# Side-chain swaps in an antibody Fv against TfoX

A glutamate in a loop of the bacterial competence protein TfoX meets both chains of the antibody Fv examined here. Around it lie helical surfaces that mix aliphatic side chains with charged, mostly acidic ones. All structures and binding outcomes below are computed, and none has been measured.

Target sequence: MKNLGPKSREWLASVGVHSWDDVARLGVVETYKMVKEAYPEKVTLNMLYGLQAGLLEIPWNELPQDIKDELKRQVEEM

Starting Fv: VH: QVQLVQSGAEVKKPGSSVKVSCKASGGNFNTLLIIWVRQAPGQGLEWMGRIIPIFGTTNYAQKFQGRVTITADKSTTTAYMELSSLRSEDTAVYYCARTDLRTLLFIAEDWGQGTLVTVSS VL: DIQMTQSPSTLSASVGDRVTITCRASQSIGNNLAWYQQKPGKAPKLLIYKASTLESGVPSRFSGSGSGTEFTLTISSLQPDDFATYYCQQYLRKPSTFGQGTKLEIK

Predicted structure:
Amino acid sequence: MKNLGPKSREWLASVGVHSWDDVARLGVVETYKMVKEAYPEKVTLNMLYGLQAGLLEIPWNELPQDIKDELKRQVEEM
Amino acid sequence: QVQLVQSGAEVKKPGSSVKVSCKASGGNFNTLLIIWVRQAPGQGLEWMGRIIPIFGTTNYAQKFQGRVTITADKSTTTAYMELSSLRSEDTAVYYCARTDLRTLLFIAEDWGQGTLVTVSS
Amino acid sequence: DIQMTQSPSTLSASVGDRVTITCRASQSIGNNLAWYQQKPGKAPKLLIYKASTLESGVPSRFSGSGSGTEFTLTISSLQPDDFATYYCQQYLRKPSTFGQGTKLEIK
């Protein structure tokens, strides 16, 4: 899984997410919530942004702010 | 609403290339995604590829890899699809479509009017 | 590639009928499915995304259901404006793929 460090991959694997296909199938927000629930002290919004950037195939630090804001809104809505 | 206006119909000979333009207006360029879909006469829809204009990043269907080039011009908010080595089976209506990436979906919310490209000898 | 198969290919119906069009994916796509309506000589129009969410401005007689590999588009009471060709699209994996279409004709 490109754009993710080894710790992020480990945390995702622990909740059954092993590929970008798994992320796309579950959705970014749902995947983030599953990992955040499992590791609440470790997982930050950077994981949320990294998941979306990975699906878009762009560097995670280049994710547009408008997309970040919408992701955050959807996390707070659920 | 976003409006997509495409260039006019073209008639091409086999072996040549065609470049179709798609001007987007009324949207947020920073979150724009453009896809290209074609439809041969009497046939269904065929996804060709996509671009994220702010980054210039593209993905193409394997069937078109090597023949299709999708680009975007930020200053004119226009996307382009160029198909080379044209054959008679490339005769189709070519559509551009878009979505806002903030939907977090890879769908086609708004469509251009289509551009008929006829390839004949 | 994920193959999308629609049925039926052609459906004849009368105004006021309830109609159902089905779409099958060759592998699970979750809810990553959209439905489009296309009239002759016109571009497709988005009706439904996420399998069941209506696009803004789409009449409530349209509904979608399903997840995984099996999906349906339902028109609860067919109107004259609904005679068109309908396409499903999976958007889970690239290349995105469409069903072959279902032509809804007046009986």
């Amino acid at each position: 899984m490109k754009n993710l460090g080894p710790k992020s991959r480990e945390w995702l694997a622990s909740v059954g997410v092993h590929s970008w296909d798994d992320v796309a199938r579950l959705g970014v927000v749902e995947t983030y919530k599953m990992v955040k629930e499992a590791y609440p002290e470790k997982v930050t919004l950077n994981m949320l942004y990294g998941l979306q950037a990975g699906l878009l195939e762009i560097p995670w630090n280049e994710l547009p702010q408008d997309i970040k804001d919408e992701l955050k809104r959807q996390v707070e809505e659920m | 609403q976003v409006q997509l206006v495409q260039s006019g119909a073209e008639v091409k000979k086999p072996g040549s290339s065609v470049k179709v333009s798609c001007k987007a207006s009324g949207g947020n360029f920073n979150t724009l995604l453009i896809i290209w879909v074609r439809q041969a006469p009497g046939q269904g829809l065929e996804w060709m590829g996509r671009i994220i204009p702010i980054f210039g990043t593209t993905n193409y269907a394997q069937k078109f890899q090597g023949r299709v080039t999708i680009t975007a011009d930020k200053s004119t908010t226009t996307a382009y699809m160029e198909l080379s080595s044209l054959r008679s089976e490339d005769t189709a209506v070519y559509y551009c479509a878009r979505t806002d990436l903030r939907t977090l979906l890879f769908i086609a919310e708004d469509w251009g009017q289509g551009t008929l490209v006829t390839v004949s000898s | 590639d994920i193959q999308m198969t629609q049925s039926p290919s052609t459906l004849s119906a009368s105004v006021g009928d309830r109609v159902t069009i089905t779409c099958r994916a060759s592998q699970s796509i979750g809810n990553n499915l959209a439905w489009y309506q296309q009239k002759p000589g016109k571009a497709p129009k988005l009706l439904i995304y996420k399998a069941s969410t209506l696009e803004s401005g789409v009449p409530s007689r349209f509904s979608g259901s399903g997840s995984g590999t099996e999906f349906t588009l339902t028109i609860s009471s067919l109107q004259p404006d609904d005679f068109a060709t309908y396409y499903c699209q999976q958007y889970l994996r690239k290349p995105s793929t469409f069903g072959q279409g279902t032509k809804l004709e007046i009986k």

HC and LC mark heavy- and light-chain residues, and unprefixed residues belong to the target. Numbering is sequential along each chain.

The loop glutamate, E57, initially pairs with HC N59 and LC K94. CDR-H2 covers the neighbouring L56, I58, E62 and P64, while CDR-H3 lies against Q52, L56 and the helix bearing D66, I67, E70 and L71. The light chain also reaches D21, A24 and R25. Each design is built from the running best, at first the starting Fv, and compared with it.

## 1. LC K94S

LC K94S weakens predicted binding. The CDR-L3 lysine forms a salt bridge with E57, and with serine the complex cannot be placed reliably. Serine is short and neutral, so the lost charge pairing may matter in this background, although no new contacts can be read to confirm it.

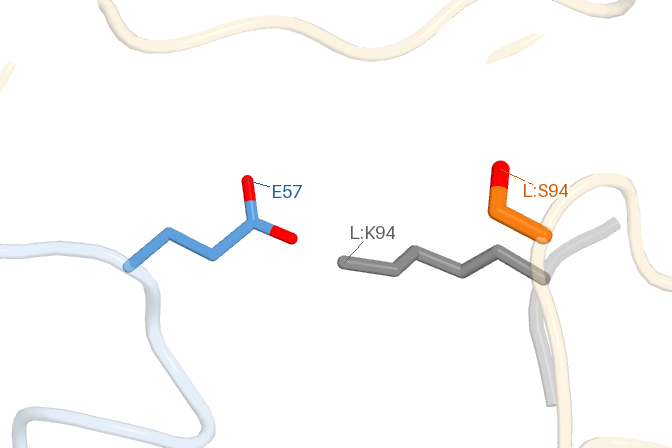
LC K94S near E57, with the old side chain in gray, the new one in orange and target residues in blue. The close-ups each come from a single predicted structure, whose polar contacts are dashed; the discussion ignores those that don't recur across predictions.

## 2. LC L92D

With LC L92D, the design is a poorer predicted binder. The CDR-L3 leucine rests against A24 and R25, whereas the aspartate variant has no dependable binding geometry. A carboxylate might complement R25, but it gives up nonpolar surface and brings negative charge near D21, either of which could be costly.

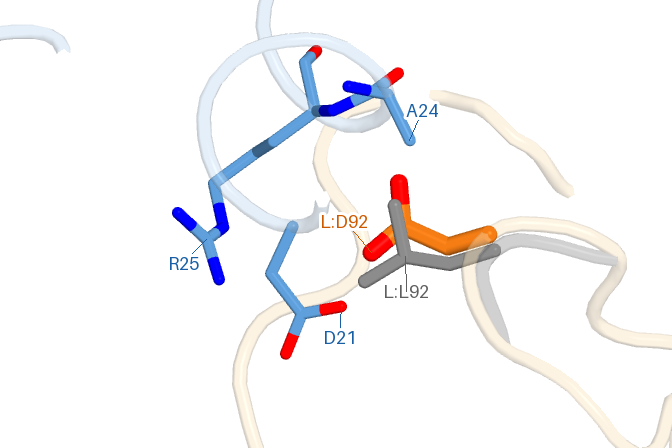
LC L92D laid onto the earlier design's pose, with D21, A24 and R25.

## 3. HC R50H + HC N59E

The modelled interface deteriorates with HC R50H + HC N59E. In CDR-H2, HC R50 only grazes L56 and HC N59 hydrogen-bonds to E57; the variant's placement is uncertain. Removing a positive charge and adding a negative one plausibly disfavors the approach to E57, but the two swaps cannot be judged separately.

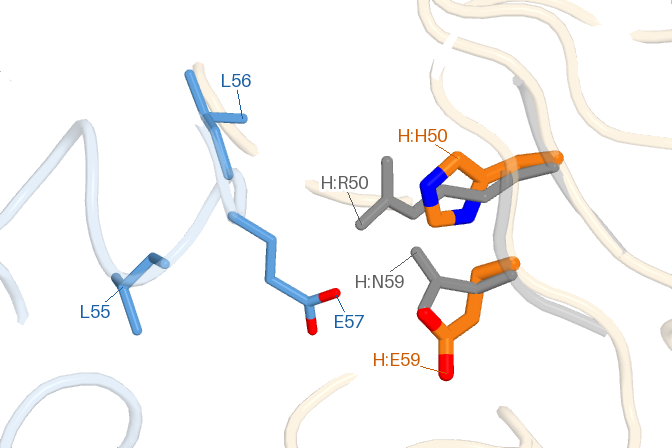
HC R50H + HC N59E laid onto the earlier design's pose, with L55, L56 and E57.

## 4. HC L101A

HC L101A is expected to hurt binding. This CDR-H3 leucine makes a hydrophobic contact with I67, and the alanine design yields no trustworthy arrangement of the partners. A methyl group probably cannot cover I67 as the longer side chain does.

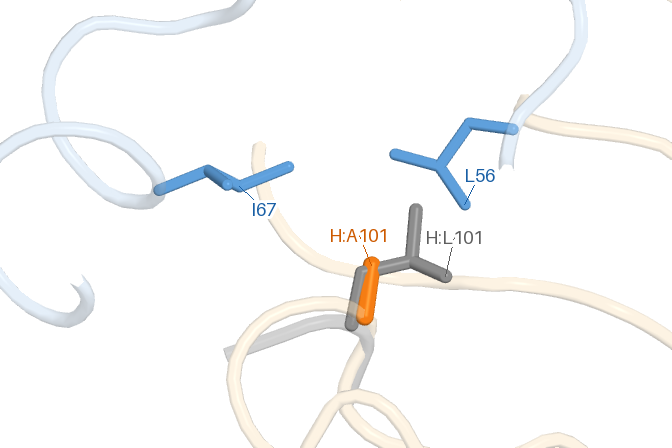
HC L101A with L56 and I67.

## 5. LC N32Y

Predicted binding is weaker with LC N32Y. The CDR-L1 asparagine hydrogen-bonds to the backbone of A24, while tyrosine leaves the docking unresolved. Reaching a backbone requires a close, well-aimed polar group, and a bulky ring may be unable to supply one here.

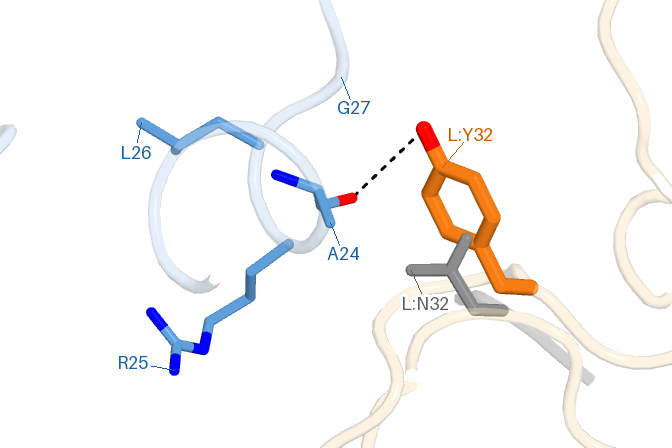
LC N32Y with A24, R25, L26 and G27.

## 6. LC L92F

LC L92F gives a poorer predicted binder. The leucine's fit against A24 and R25 gives way to a complex that cannot be modelled with confidence. Phenylalanine is also hydrophobic, so taken with the aspartate result, this suggests that size and shape matter as well as polarity.

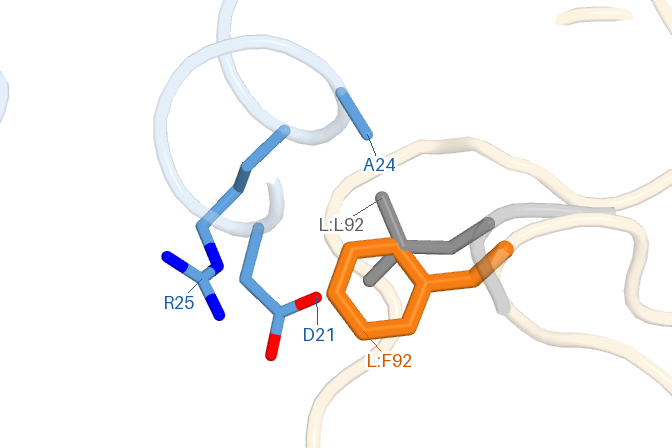
LC L92F with D21, A24 and R25.

## 7. HC R102N

After HC R102N, the modelled interface deteriorates. The CDR-H3 arginine lies along D66, I67 and E70, and the asparagine variant settles into no reliable pose. Arginine's length and positive charge appear suited to this acidic helix face, even without a salt bridge in the starting model.

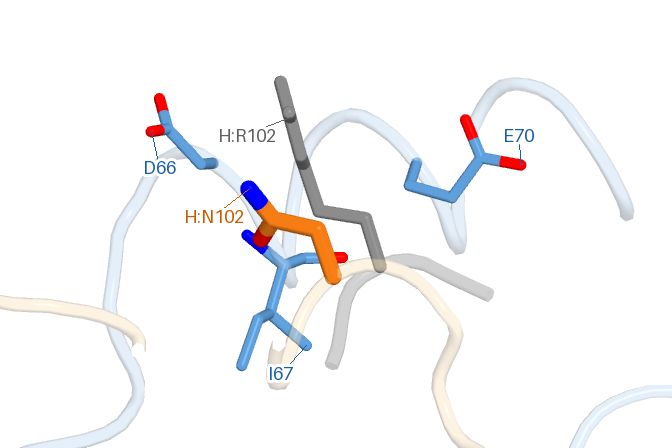
HC R102N with D66, I67 and E70.

## 8. LC G30E

LC G30E lowers predicted binding strength. The CDR-L1 glycine only brushes R25, and although glutamate could in principle pair with that arginine, the resulting pose is doubtful. Crowding or lost backbone freedom is possible, but the contacts do not explain the result.

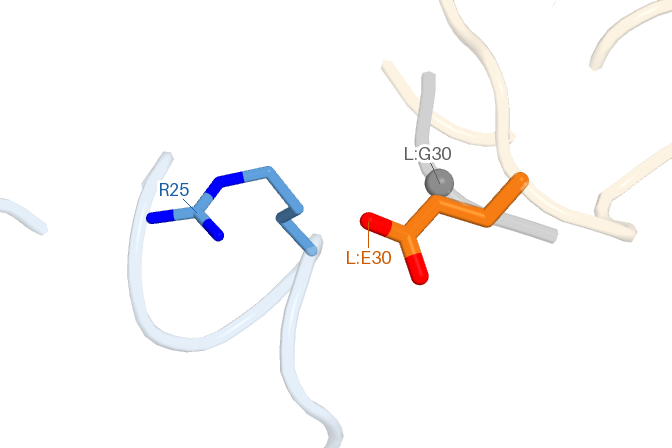
LC G30E beside R25.

## 9. HC T57K

HC T57K strengthens predicted binding. The CDR-H2 threonine makes only marginal contact with E57 and I58, whereas lysine lies against E57 and forms a salt bridge with it. The added reach and complementary charge probably account for the gain. This design becomes the running best.

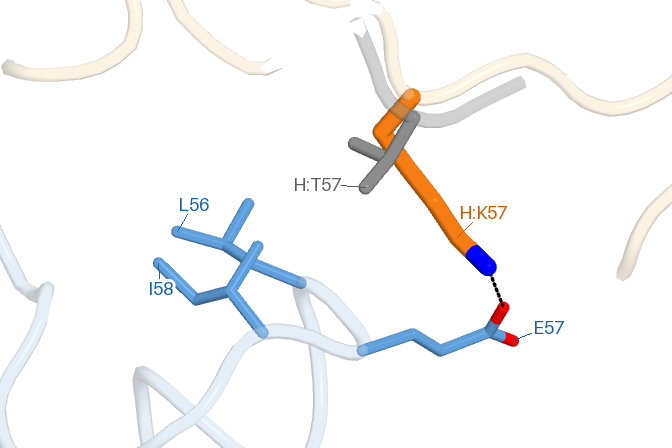
HC T57K with L56, E57 and I58.

## 10. HC F55H + HC L104M

HC F55H + HC L104M leaves predicted binding essentially unchanged. In CDR-H2, histidine keeps the phenylalanine's contacts with I58 and E62, loses P64 and adds a hydrogen bond to E62. In CDR-H3, methionine retains Q52 but loses L71. Elsewhere, HC K57 gains contact with I58, and a backbone hydrogen bond from LC S28 to R25 disappears. Gains and losses may cancel, and the pair is not kept.

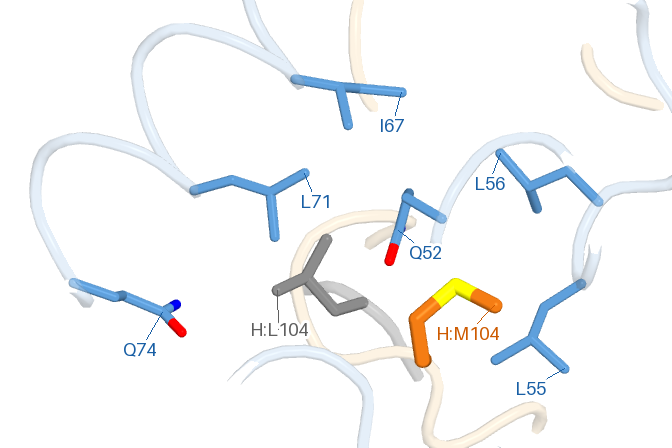
HC L104M with Q52, L55, L56, I67, L71 and Q74.

## 11. LC L92I

The LC L92I design is a poorer predicted binder. Isoleucine contacts A24 and R25 just as leucine does, but the LC S28 backbone bond to R25 is lost. Branching closer to the backbone may shift the local fit. That bond also vanishes in design 10 without a net penalty, so it is an incomplete explanation.

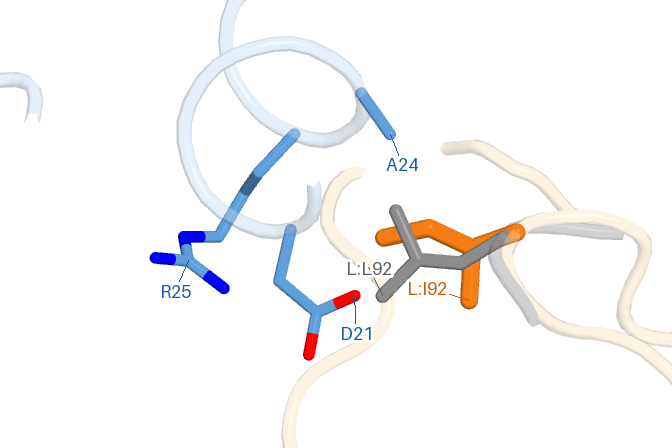
LC L92I with D21, A24 and R25.

## 12. LC N32G + LC R93Y

Together, LC N32G + LC R93Y are expected to hurt. Glycine gives up the hydrogen bond to the A24 backbone and makes no lasting contact. In CDR-L3, tyrosine touches D21 but cannot reproduce the arginine's salt bridge. The LC S28 bond to R25 is lost too. Weaker polar anchoring on this helix is a likely cause, though neither swap is isolated.

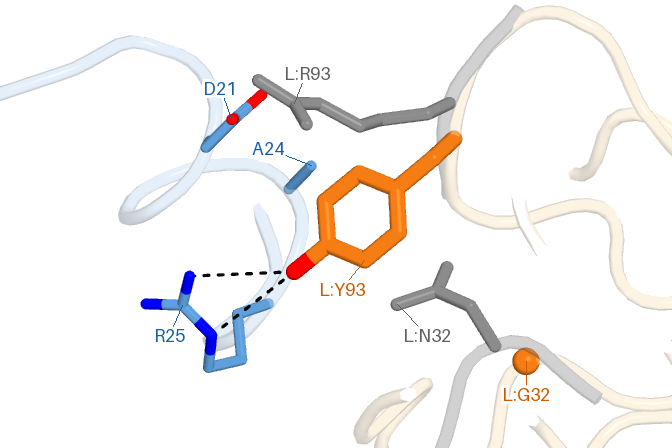
LC N32G + LC R93Y with D21, A24 and R25.

## 13. LC P95E

With LC P95E, the modelled interface improves greatly. Neither proline nor glutamate at this CDR-L3 position makes a persistent target contact, but nearby LC R93 now reaches W20 and A24. The effect therefore seems indirect: replacing the constrained proline may let the loop seat its arginine better. The swap joins HC T57K in the running best.

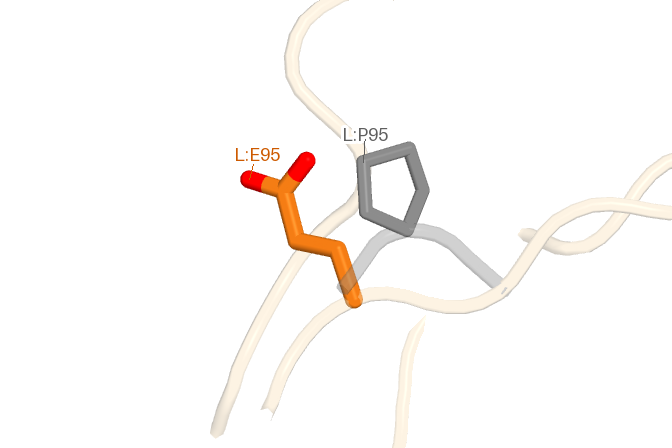
LC P95E, with no target residue close enough to be drawn.

## 14. HC I54R + LC K94S

Predicted binding is stronger with HC I54R + LC K94S. The CDR-H2 isoleucine has no stable target contact, whereas arginine lies against P64 and forms a salt bridge with D66. LC S94 replaces the lysine's salt bridge to E57 with a hydrogen bond. HC L104 gains contact with Q52, while HC I52 loses L56 and HC F55 loses E62.

LC K94S alone is unfavorable in design 1, but HC K57 now supplies another charged partner for E57, which may make the lysine dispensable. The new D66 bridge is a plausible source of the gain, though the swaps' shares are unknown. Both enter the running best.

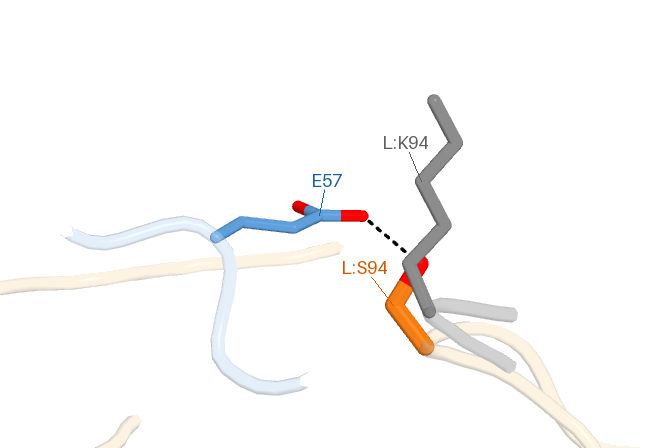
LC K94S beside E57.

## 15. HC L101R

HC L101R makes the design a poorer predicted binder. Arginine leaves the leucine's partner, I67, to contact D66 and form a salt bridge there. Meanwhile, HC R54 loses its own bridge to D66 and HC R102 loses contact with it, although HC F55 gains E62 and HC L104 gains E70. The new charge appears merely to displace existing partners. As with alanine, lost coverage of I67 could explain the penalty.

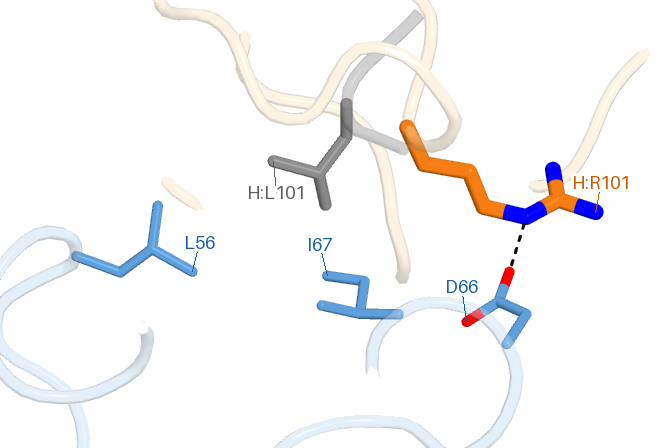
HC L101R with L56, D66 and I67.

## 16. HC R54G + HC K57I

The modelled interface deteriorates with HC R54G + HC K57I. Glycine abandons P64 and the D66 salt bridge, while isoleucine trades the E57 salt bridge for nonpolar contact with I58. HC R102 picks up a bridge to D66 and HC F55 regains E62, evidently without making up the loss. The result supports positive charge in CDR-H2 but does not show which position matters more.

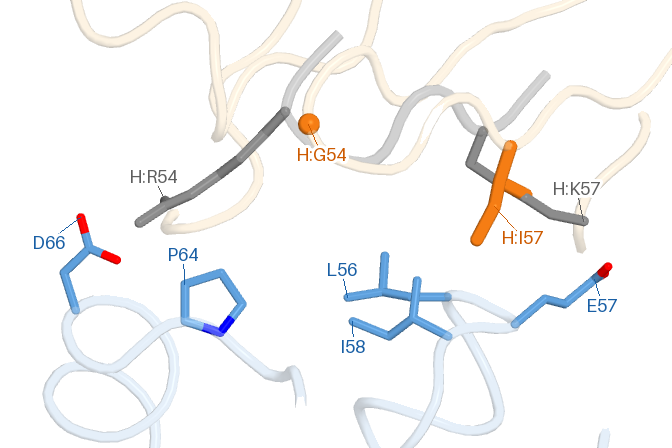
HC R54G + HC K57I with L56, E57, I58, P64 and D66.

## The final design and what the target favors

Design 14 is the best overall, carrying HC I54R + HC T57K + LC K94S + LC P95E. It is a far better predicted binder than the starting Fv, and its interface is modelled with confidence.

Final Fv: VH: QVQLVQSGAEVKKPGSSVKVSCKASGGNFNTLLIIWVRQAPGQGLEWMGRIIPRFGKTNYAQKFQGRVTITADKSTTTAYMELSSLRSEDTAVYYCARTDLRTLLFIAEDWGQGTLVTVSS VL: DIQMTQSPSTLSASVGDRVTITCRASQSIGNNLAWYQQKPGKAPKLLIYKASTLESGVPSRFSGSGSGTEFTLTISSLQPDDFATYYCQQYLRSESTFGQGTKLEIK

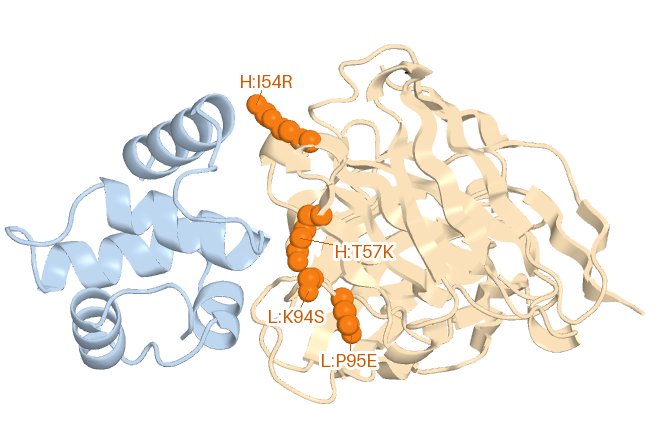
The whole final complex, with the target in pale blue, the binder in pale orange and side chains that differ from the start as orange spheres.

The predictions favor long, positively charged side chains facing the target's acidic residues. HC K57 pairs with E57, and HC R54 with D66, which HC R102 also touches. LC R93 bridges to D21 and E57 while resting against W20. Neutral polar groups complete this network: HC N59 and LC S94 bond to E57, LC N32 to the A24 backbone, and LC Q27 and the LC S28 backbone to R25.

Between these anchors, the models favor fitted hydrophobic side chains. HC L101 covers I67, HC L104 meets Q52, I67 and L71, HC F106 lies against L56, and HC F55 spans I58 and P64, although the HC F55H + HC L104M pair is tolerated. Against A24 and R25, LC L92 outperforms every replacement tried. Away from direct contact, glutamate is preferred to proline at LC position 95, possibly through loop shape.

The predictions argue against shortening HC L101 or HC R102, replacing LC N32 with a bulky ring, and placing acids at LC positions 30 or 92. They also disfavor stripping positive charge from CDR-H2, or adding another arginine at D66 at the expense of the hydrophobic contact with I67.